Side-chain swaps in an antibody Fv against an ArsR/SmtB metalloregulator

The target was a metalloregulator of the ArsR/SmtB transcription factor family.

Target sequence: MSLMDVALCCPPVTDAVLDEDQAAELSGLLKALADPVRIRLVSLLAAAPNGELCACDLPELLDRAQPTVSHHLSQLTKAGIVEREQRGKWAWFRLRPEQLSAVCVALGGSAICGPDGAPQSGDPSRSGS

Starting heavy (HC) and light (LC) variable domains, each numbered sequentially: VH: EVQLVQSGAEVKKPGASVKVSCKASGYTFTNSRMYWVRQAPGQGLEWIGEIDPESRATNFNEKFKSRATLTVDTSTSTAYLELSSLRSEDTAVYYCARGRGMAYWGQGTLVTVSS VL: DIQMTQSPSSLSASVGDRVTITCKASQNINKFLAWFQQKPGKAPKGLIYSYSNLVSGVPSRFSGSGSGTDFTLTISSLQPEDFATYYCQQQHGGPKTFGQGTKVEIK

Computed backbone of the complex, before any changes:
Amino acid sequence: MSLMDVALCCPPVTDAVLDEDQAAELSGLLKALADPVRIRLVSLLAAAPNGELCACDLPELLDRAQPTVSHHLSQLTKAGIVEREQRGKWAWFRLRPEQLSAVCVALGGSAICGPDGAPQSGDPSRSGS
Amino acid sequence: EVQLVQSGAEVKKPGASVKVSCKASGYTFTNSRMYWVRQAPGQGLEWIGEIDPESRATNFNEKFKSRATLTVDTSTSTAYLELSSLRSEDTAVYYCARGRGMAYWGQGTLVTVSS
Amino acid sequence: DIQMTQSPSSLSASVGDRVTITCKASQNINKFLAWFQQKPGKAPKGLIYSYSNLVSGVPSRFSGSGSGTDFTLTISSLQPEDFATYYCQQQHGGPKTFGQGTKVEIK
Repeated sequence: MSLMDVALCCPPVTDAVLDEDQAAELSGLLKALADPVRIRLVSLLAAAPNGELCACDLPELLDRAQPTVSHHLSQLTKAGIVEREQRGKWAWFRLRPEQLSAVCVALGGSAICGPDGAPQSGDPSRSGS
Repeated sequence: EVQLVQSGAEVKKPGASVKVSCKASGYTFTNSRMYWVRQAPGQGLEWIGEIDPESRATNFNEKFKSRATLTVDTSTSTAYLELSSLRSEDTAVYYCARGRGMAYWGQGTLVTVSS
Repeated sequence: DIQMTQSPSSLSASVGDRVTITCKASQNINKFLAWFQQKPGKAPKGLIYSYSNLVSGVPSRFSGSGSGTDFTLTISSLQPEDFATYYCQQQHGGPKTFGQGTKVEIK
């Protein structure tokens, strides 16, 4: 079972009534994203030139202490929204875009959030700054 | 408008402690770190340390770590620096600063340590 | 500790001149370099963060460049109000050390 099946958490809320377990799973993903620091982390990772950032740089990028940043990264990692890879002294983080797509599909359906990438215009700016 | 307003000048004897306050307004206090910097008369700037008001996590210049305490009161949006075991070399203007790149500074608090 | 060395320690220039101040770090500080202006008797204020980003409200005649260990503050057309001492600061690691300052005097 690959991560590309993650959209199977939940059918779109507009397509079927969610059962209690499906609602709990979706709620967990949404709670992990419902914080300004975590939204900024997602935005920074999405804008990263190589698709990843070192935990060592994030305090200055966010103007927050390392323990604060580590806490929020842990919340995103536990929800499966980012991947963590230890490289010597510092961990590196990447988005898992399939998890974000799964949340989008669950709330808006495949027609809005399409698996081939958004129907978004040619605006390349996605920075969270 | 971001404003950082510090407590007034202090005169202390060697061995005493001083507590400088920094009241913040014009931004969400818990959204960024608060920094402390000092400047001895006629000298350059020296970083003391910083605090994240959300987590209360601190980081210090080792020179000050054993004598400096950084705290916040989020209900009043106020940061505090306490420096103990004062010496004449601690005579300086003490500044709080905040924001990305430490862009915004308080007016400074002169602490004079003399016999 | 990361040592920050500014050059020159002082300079004199006329209104309208282009002024360049350099700051060298003893080790790589990535892009985490800030510039500050301090007028006599006043608190410092931020000019530039992350080596090249202008603080809101700072005139566009101020710019920053560089990377790694070598950084430059440029004032493209010096104005009378730019008489001040300028400091760089690394914000990368260890104690966030400042350069020794550069005093800019208007002729």

All structures and outcomes described here were computed rather than measured, and real binding may differ.

1. The first variant carried LC p.Gln91Lys, at a CDR-L3 glutamine that only grazed target Glu60. The bottom line was poorer predicted binding than the starting design, which remained the baseline. The lysine lay against Glu60 and formed a salt bridge with it, so the apparently favorable contacts did not explain the loss.

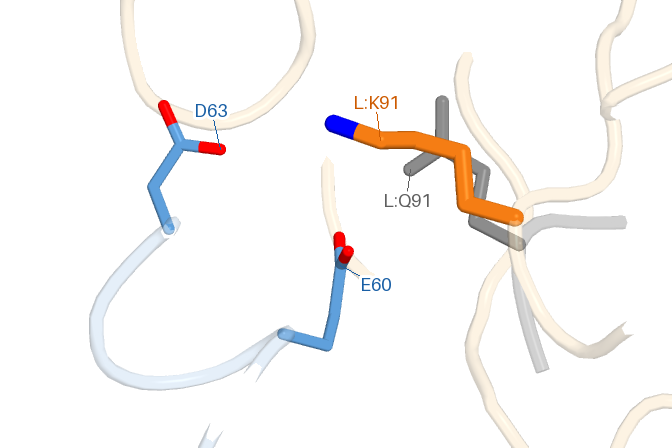
LC p.Gln91Lys is shown with target Glu60 and Asp63, with the old side chain gray, the new one orange and target residues blue. These views use one predicted model apiece and draw its polar contacts as dashes; the text follows the consensus of the predictions, so the two can differ.

2. LC p.Asn30Asp + p.Phe32Asp + p.Lys96Asn replaced an asparagine that brushed target Asp57, a ring resting on target Asp57 and Glu60, and a lysine paired with Glu60. In this binder, the swaps sharply reduced predicted binding. No reliable binding mode emerged. Adding acids and removing a base beside an acidic surface probably caused repulsion.

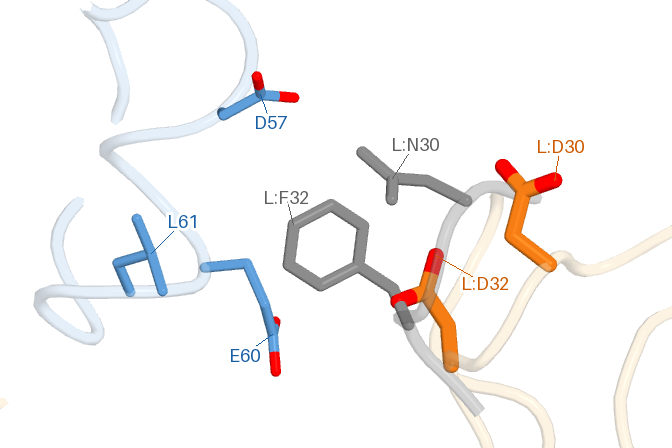
LC p.Asn30Asp + p.Phe32Asp are shown with target Asp57, Glu60 and Leu61.

3. Next came HC p.Arg33His + p.Asp52Val + p.Arg100His. HC Arg33, in CDR-H1, had formed salt bridges with target Glu60 and Asp63 and hydrogen bonds to the target backbone. HC Asp52, in CDR-H2, had engaged target Arg64, Ala65 and Thr68, while HC Arg100, in CDR-H3, lay near target Arg40. In short, the prediction was far worse. The variant could not be placed with confidence, perhaps partly because valine could not reproduce the aspartate's hydrogen bonds.

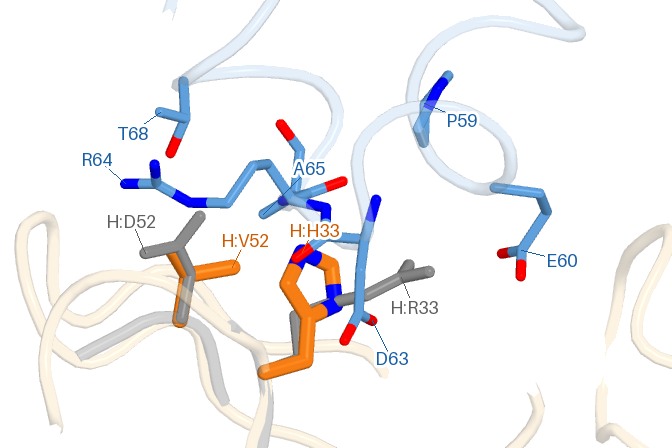
HC p.Arg33His + p.Asp52Val are overlaid on the baseline pose beside target Glu60, Asp63, Arg64 and Thr68.

4. LC p.Gln91Arg again replaced the glutamine at the edge of target Glu60. Applied to the baseline, it favored binding in the model and was carried forward. Arginine packed against Glu60 and formed a salt bridge, while LC Lys96 lost its own bridge to that residue. Since lysine at position 91 had also paired with Glu60, the benefit probably lay in arginine's reach or broad guanidinium group rather than charge alone.

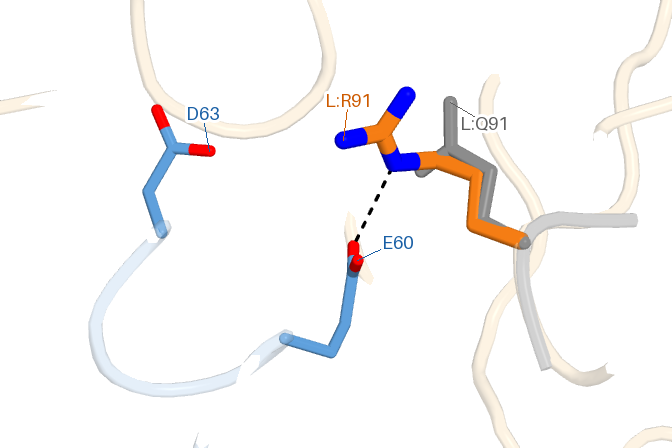
LC p.Gln91Arg is shown with target Glu60 and Asp63.

5. HC p.Ser32Asp changed a CDR-H1 serine that rested against target Asp63. Predicted binding after the swap was worse than that of the baseline. The aspartate kept the contact but brought two negative charges together, a likely source of the penalty.

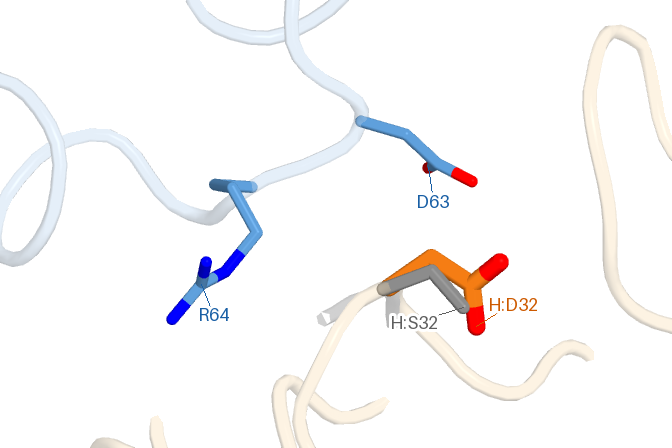
HC p.Ser32Asp is shown with target Asp63 and Arg64.

6. HC p.Ser32Phe + p.Glu54His altered the same serine and a CDR-H2 glutamate paired with target Arg64. The bottom line was much poorer predicted binding, with no dependable pose. Crowding by phenylalanine, loss of the salt bridge or both could have been responsible.

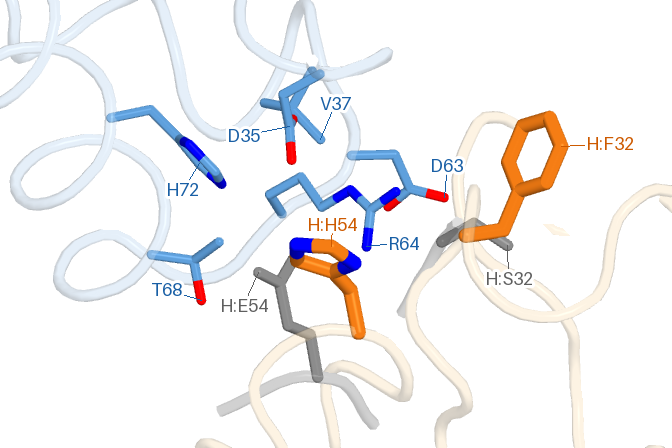
HC p.Ser32Phe + p.Glu54His are shown with target Asp63, Arg64, Thr68 and His72.

7. HC p.Arg100Gln + LC p.Asn30Lys replaced the arginine near target Arg40 and the CDR-L1 asparagine that skimmed target Asp57. In this binder, the pair boosted predicted binding and joined LC Arg91 in the baseline. The glutamine hydrogen-bonded to the backbone of target Glu60, and the lysine formed a salt bridge with Asp57. Relief of repulsion and the new polar contacts plausibly helped, although neither swap was tested alone.

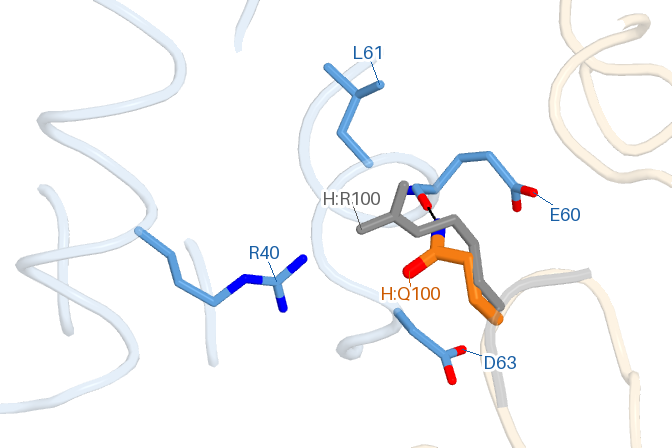
HC p.Arg100Gln is shown with target Arg40, Glu60, Leu61 and Asp63.

8. HC p.Ser32His + p.Glu54Tyr changed a serine now only loosely touching target Asp63 and Arg64, and a glutamate that engaged target Arg64 and His72. Put briefly, the computed result was far worse. No trustworthy complex was obtained. As in variant 6, rings had replaced a small residue and an acid, suggesting a poor fit at one or both sites.

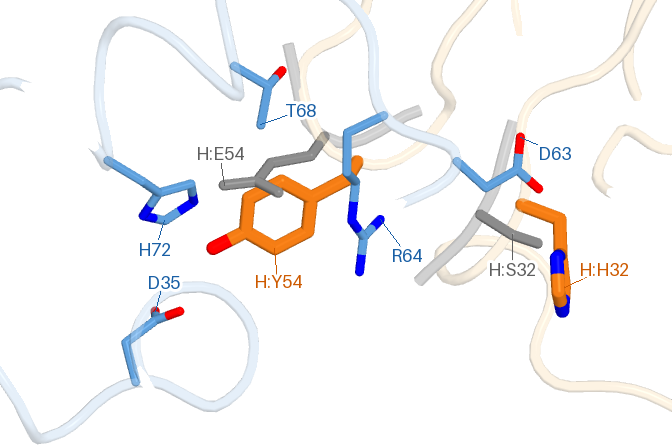
HC p.Ser32His + p.Glu54Tyr are shown with target Asp63, Arg64, Thr68 and His72.

9. HC p.Arg33Lys + LC p.Phe32Arg replaced the arginine spanning target Glu60 and Asp63 and the ring covering target Asp57, Glu60 and Leu61. Applied to the baseline, the pair was predicted to disfavor binding. The new lysine paired with Asp63 and the new arginine with Asp57, but Glu60 lost its bonds to HC position 33, HC Gln100 and LC Arg91. That disruption probably outweighed the added charge pair.

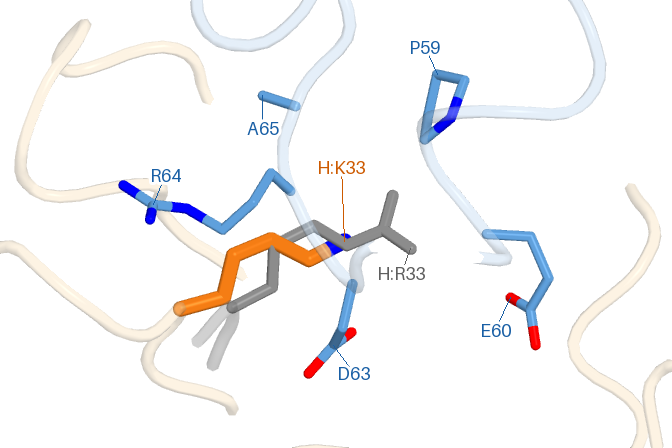
HC p.Arg33Lys is shown with target Pro59, Glu60, Asp63 and Arg64.

10. HC p.Tyr35His + p.Asp52Lys removed a tyrosine hydrogen-bonded to target Asp63 and an aspartate bonded to target Thr68 and the Ala65 backbone. Modelled binding afterward was far worse than that of the baseline. The pose was uncertain, but lysine could not accept the aspartate's hydrogen bonds and may have been repelled by target Arg64.

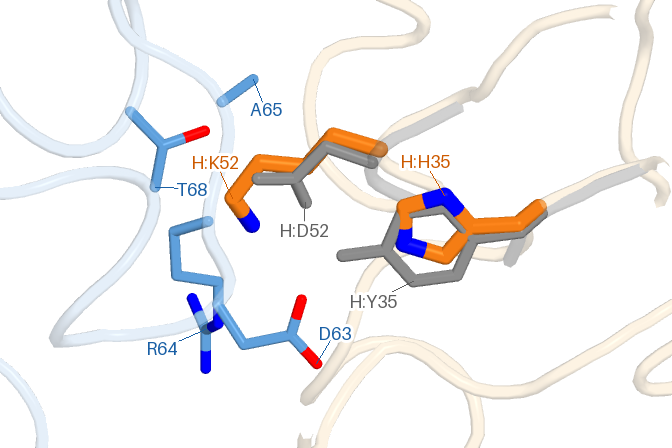
HC p.Tyr35His + p.Asp52Lys are overlaid on the baseline pose beside target Asp63, Arg64, Ala65 and Thr68.

11. HC p.Tyr35Lys changed only the tyrosine bonded to target Asp63. The bottom line was essentially unaffected predicted binding, and the baseline kept tyrosine. A salt bridge replaced the hydrogen bond, its benefit perhaps offset by the cost of stripping water from a charged group.

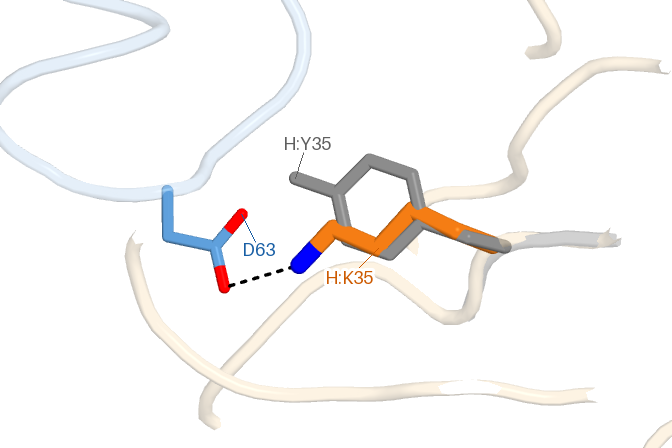
HC p.Tyr35Lys is shown with target Asp63.

12. HC p.Arg33Asp + p.Glu54Ser replaced the arginine paired with target Glu60 and Asp63 and the glutamate contacting target Arg64 and His72. In this binder, the swaps greatly reduced expected binding. No convincing arrangement was found. The aspartate probably faced repulsion from the target's acids, while serine offered Arg64 no countercharge.

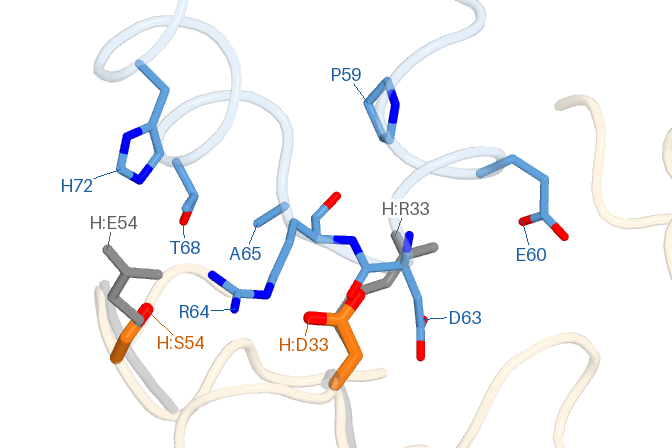
HC p.Arg33Asp + p.Glu54Ser are overlaid on the baseline pose beside target Glu60, Asp63, Arg64 and His72.

13. HC p.Asp52Thr + LC p.Phe32Leu altered the aspartate at target Ala65 and Thr68 and the ring over target Asp57, Glu60 and Leu61. Summed up, the prediction was much worse. The contacts could not be read reliably, though loss of either the carboxylate or the flat aromatic face may have mattered.

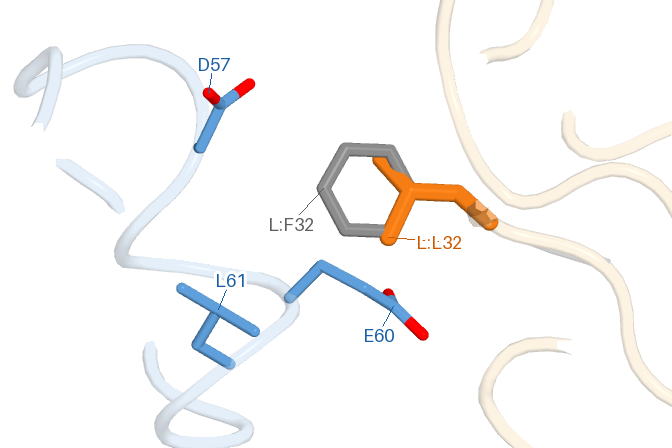
LC p.Phe32Leu is overlaid on the baseline pose beside target Asp57, Glu60 and Leu61.

14. HC p.Arg33Trp exchanged the arginine that touched target Pro59, Glu60, Asp63 and Arg64. Applied to the baseline, it strongly disfavored binding in the model and left no credible pose. The rigid indole was probably too bulky for a site so near the target backbone.

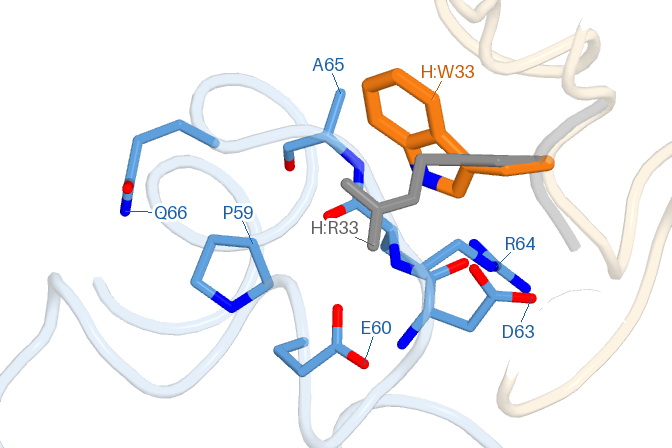
HC p.Arg33Trp is overlaid on the baseline pose beside target Pro59, Glu60, Asp63 and Arg64.

15. HC p.Gly99Met added a side chain to a CDR-H3 glycine that scarcely reached target Asp63. Computed binding after the swap was worse than that of the baseline. Methionine found no lasting partner, and neighboring HC Gln100 lost its hydrogen bond to the backbone of target Glu60, suggesting that the loop had shifted.

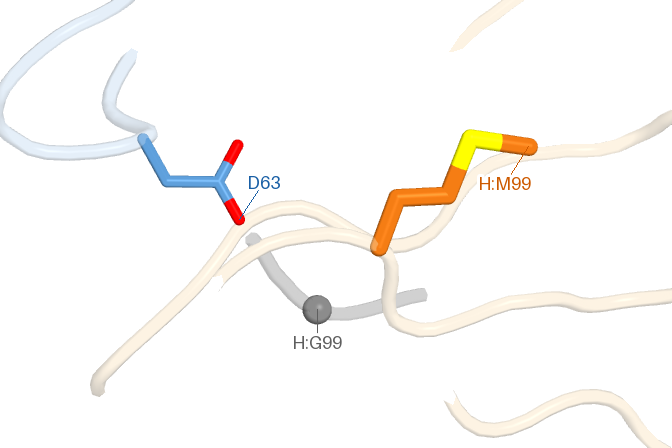
HC p.Gly99Met is shown with target Asp63.

16. HC p.Ser32Gly + HC p.Arg33Gln + LC p.Lys31Asn replaced the serine grazing target Asp63 and Arg64, the arginine bridging target Glu60 and Asp63, and a lysine without a stable target contact. The bottom line was improved predicted binding, and all three swaps were kept. Glycine remained marginal and asparagine stayed clear of the target. Glutamine lacked the salt bridges, but its backbone bonded to both the backbone and side chain of Asp63, and it lay against target Arg64 and Ala65. A closer main-chain fit may have compensated, although no swap could be credited individually.

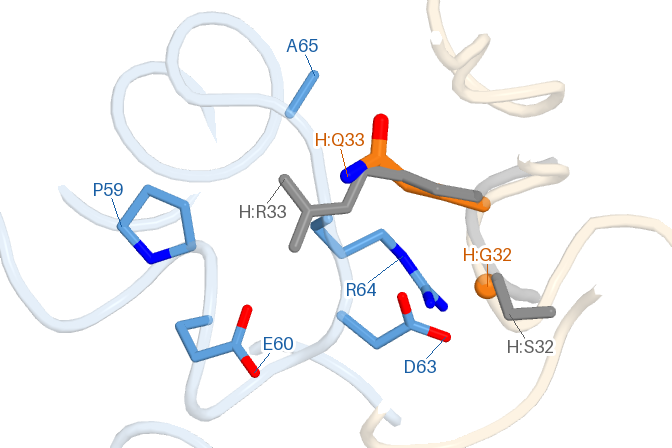
HC p.Ser32Gly + p.Arg33Gln are shown with target Glu60, Asp63, Arg64 and Ala65.

Variant 16 was the best overall, with a confidently modelled interface and far better predicted binding than the start. It carried HC p.Ser32Gly + p.Arg33Gln + p.Arg100Gln and LC p.Asn30Lys + p.Lys31Asn + p.Gln91Arg.

Final sequence: VH: EVQLVQSGAEVKKPGASVKVSCKASGYTFTNGQMYWVRQAPGQGLEWIGEIDPESRATNFNEKFKSRATLTVDTSTSTAYLELSSLRSEDTAVYYCARGQGMAYWGQGTLVTVSS VL: DIQMTQSPSSLSASVGDRVTITCKASQNIKNFLAWFQQKPGKAPKGLIYSYSNLVSGVPSRFSGSGSGTDFTLTISSLQPEDFATYYCQQRHGGPKTFGQGTKVEIK

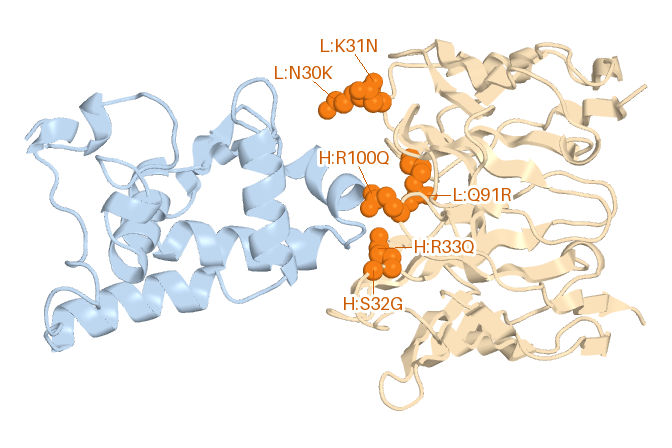
The final complex is shown with the target pale blue, the binder pale orange and side chains that differ from the start as orange spheres.

The predictions favored well-placed bases and an aromatic face against the target's acidic helix: LC Lys30 at Asp57, arginine rather than lysine at LC 91 facing Glu60, and LC Phe32 across both. Near target Arg40, the best design had neutral HC Gln100, bonded to the backbone of target Glu60 and Leu61. Target Asp63 was served by the backbone of HC Gln33 and a donor at HC 35, where tyrosine and lysine performed similarly. From target Arg64 to His72, acidic HC Asp52 and Glu54 carried the interface, supported by HC Ser55 at target Thr68 and HC Ala57 at target Pro67.

The predictions disfavored an acid at HC 32, tryptophan at HC 33 and methionine in place of HC Gly99. Every variant that replaced HC Asp52, HC Glu54 or LC Phe32, or put a ring at HC 32, also fared worse, although those swaps were only seen in combination.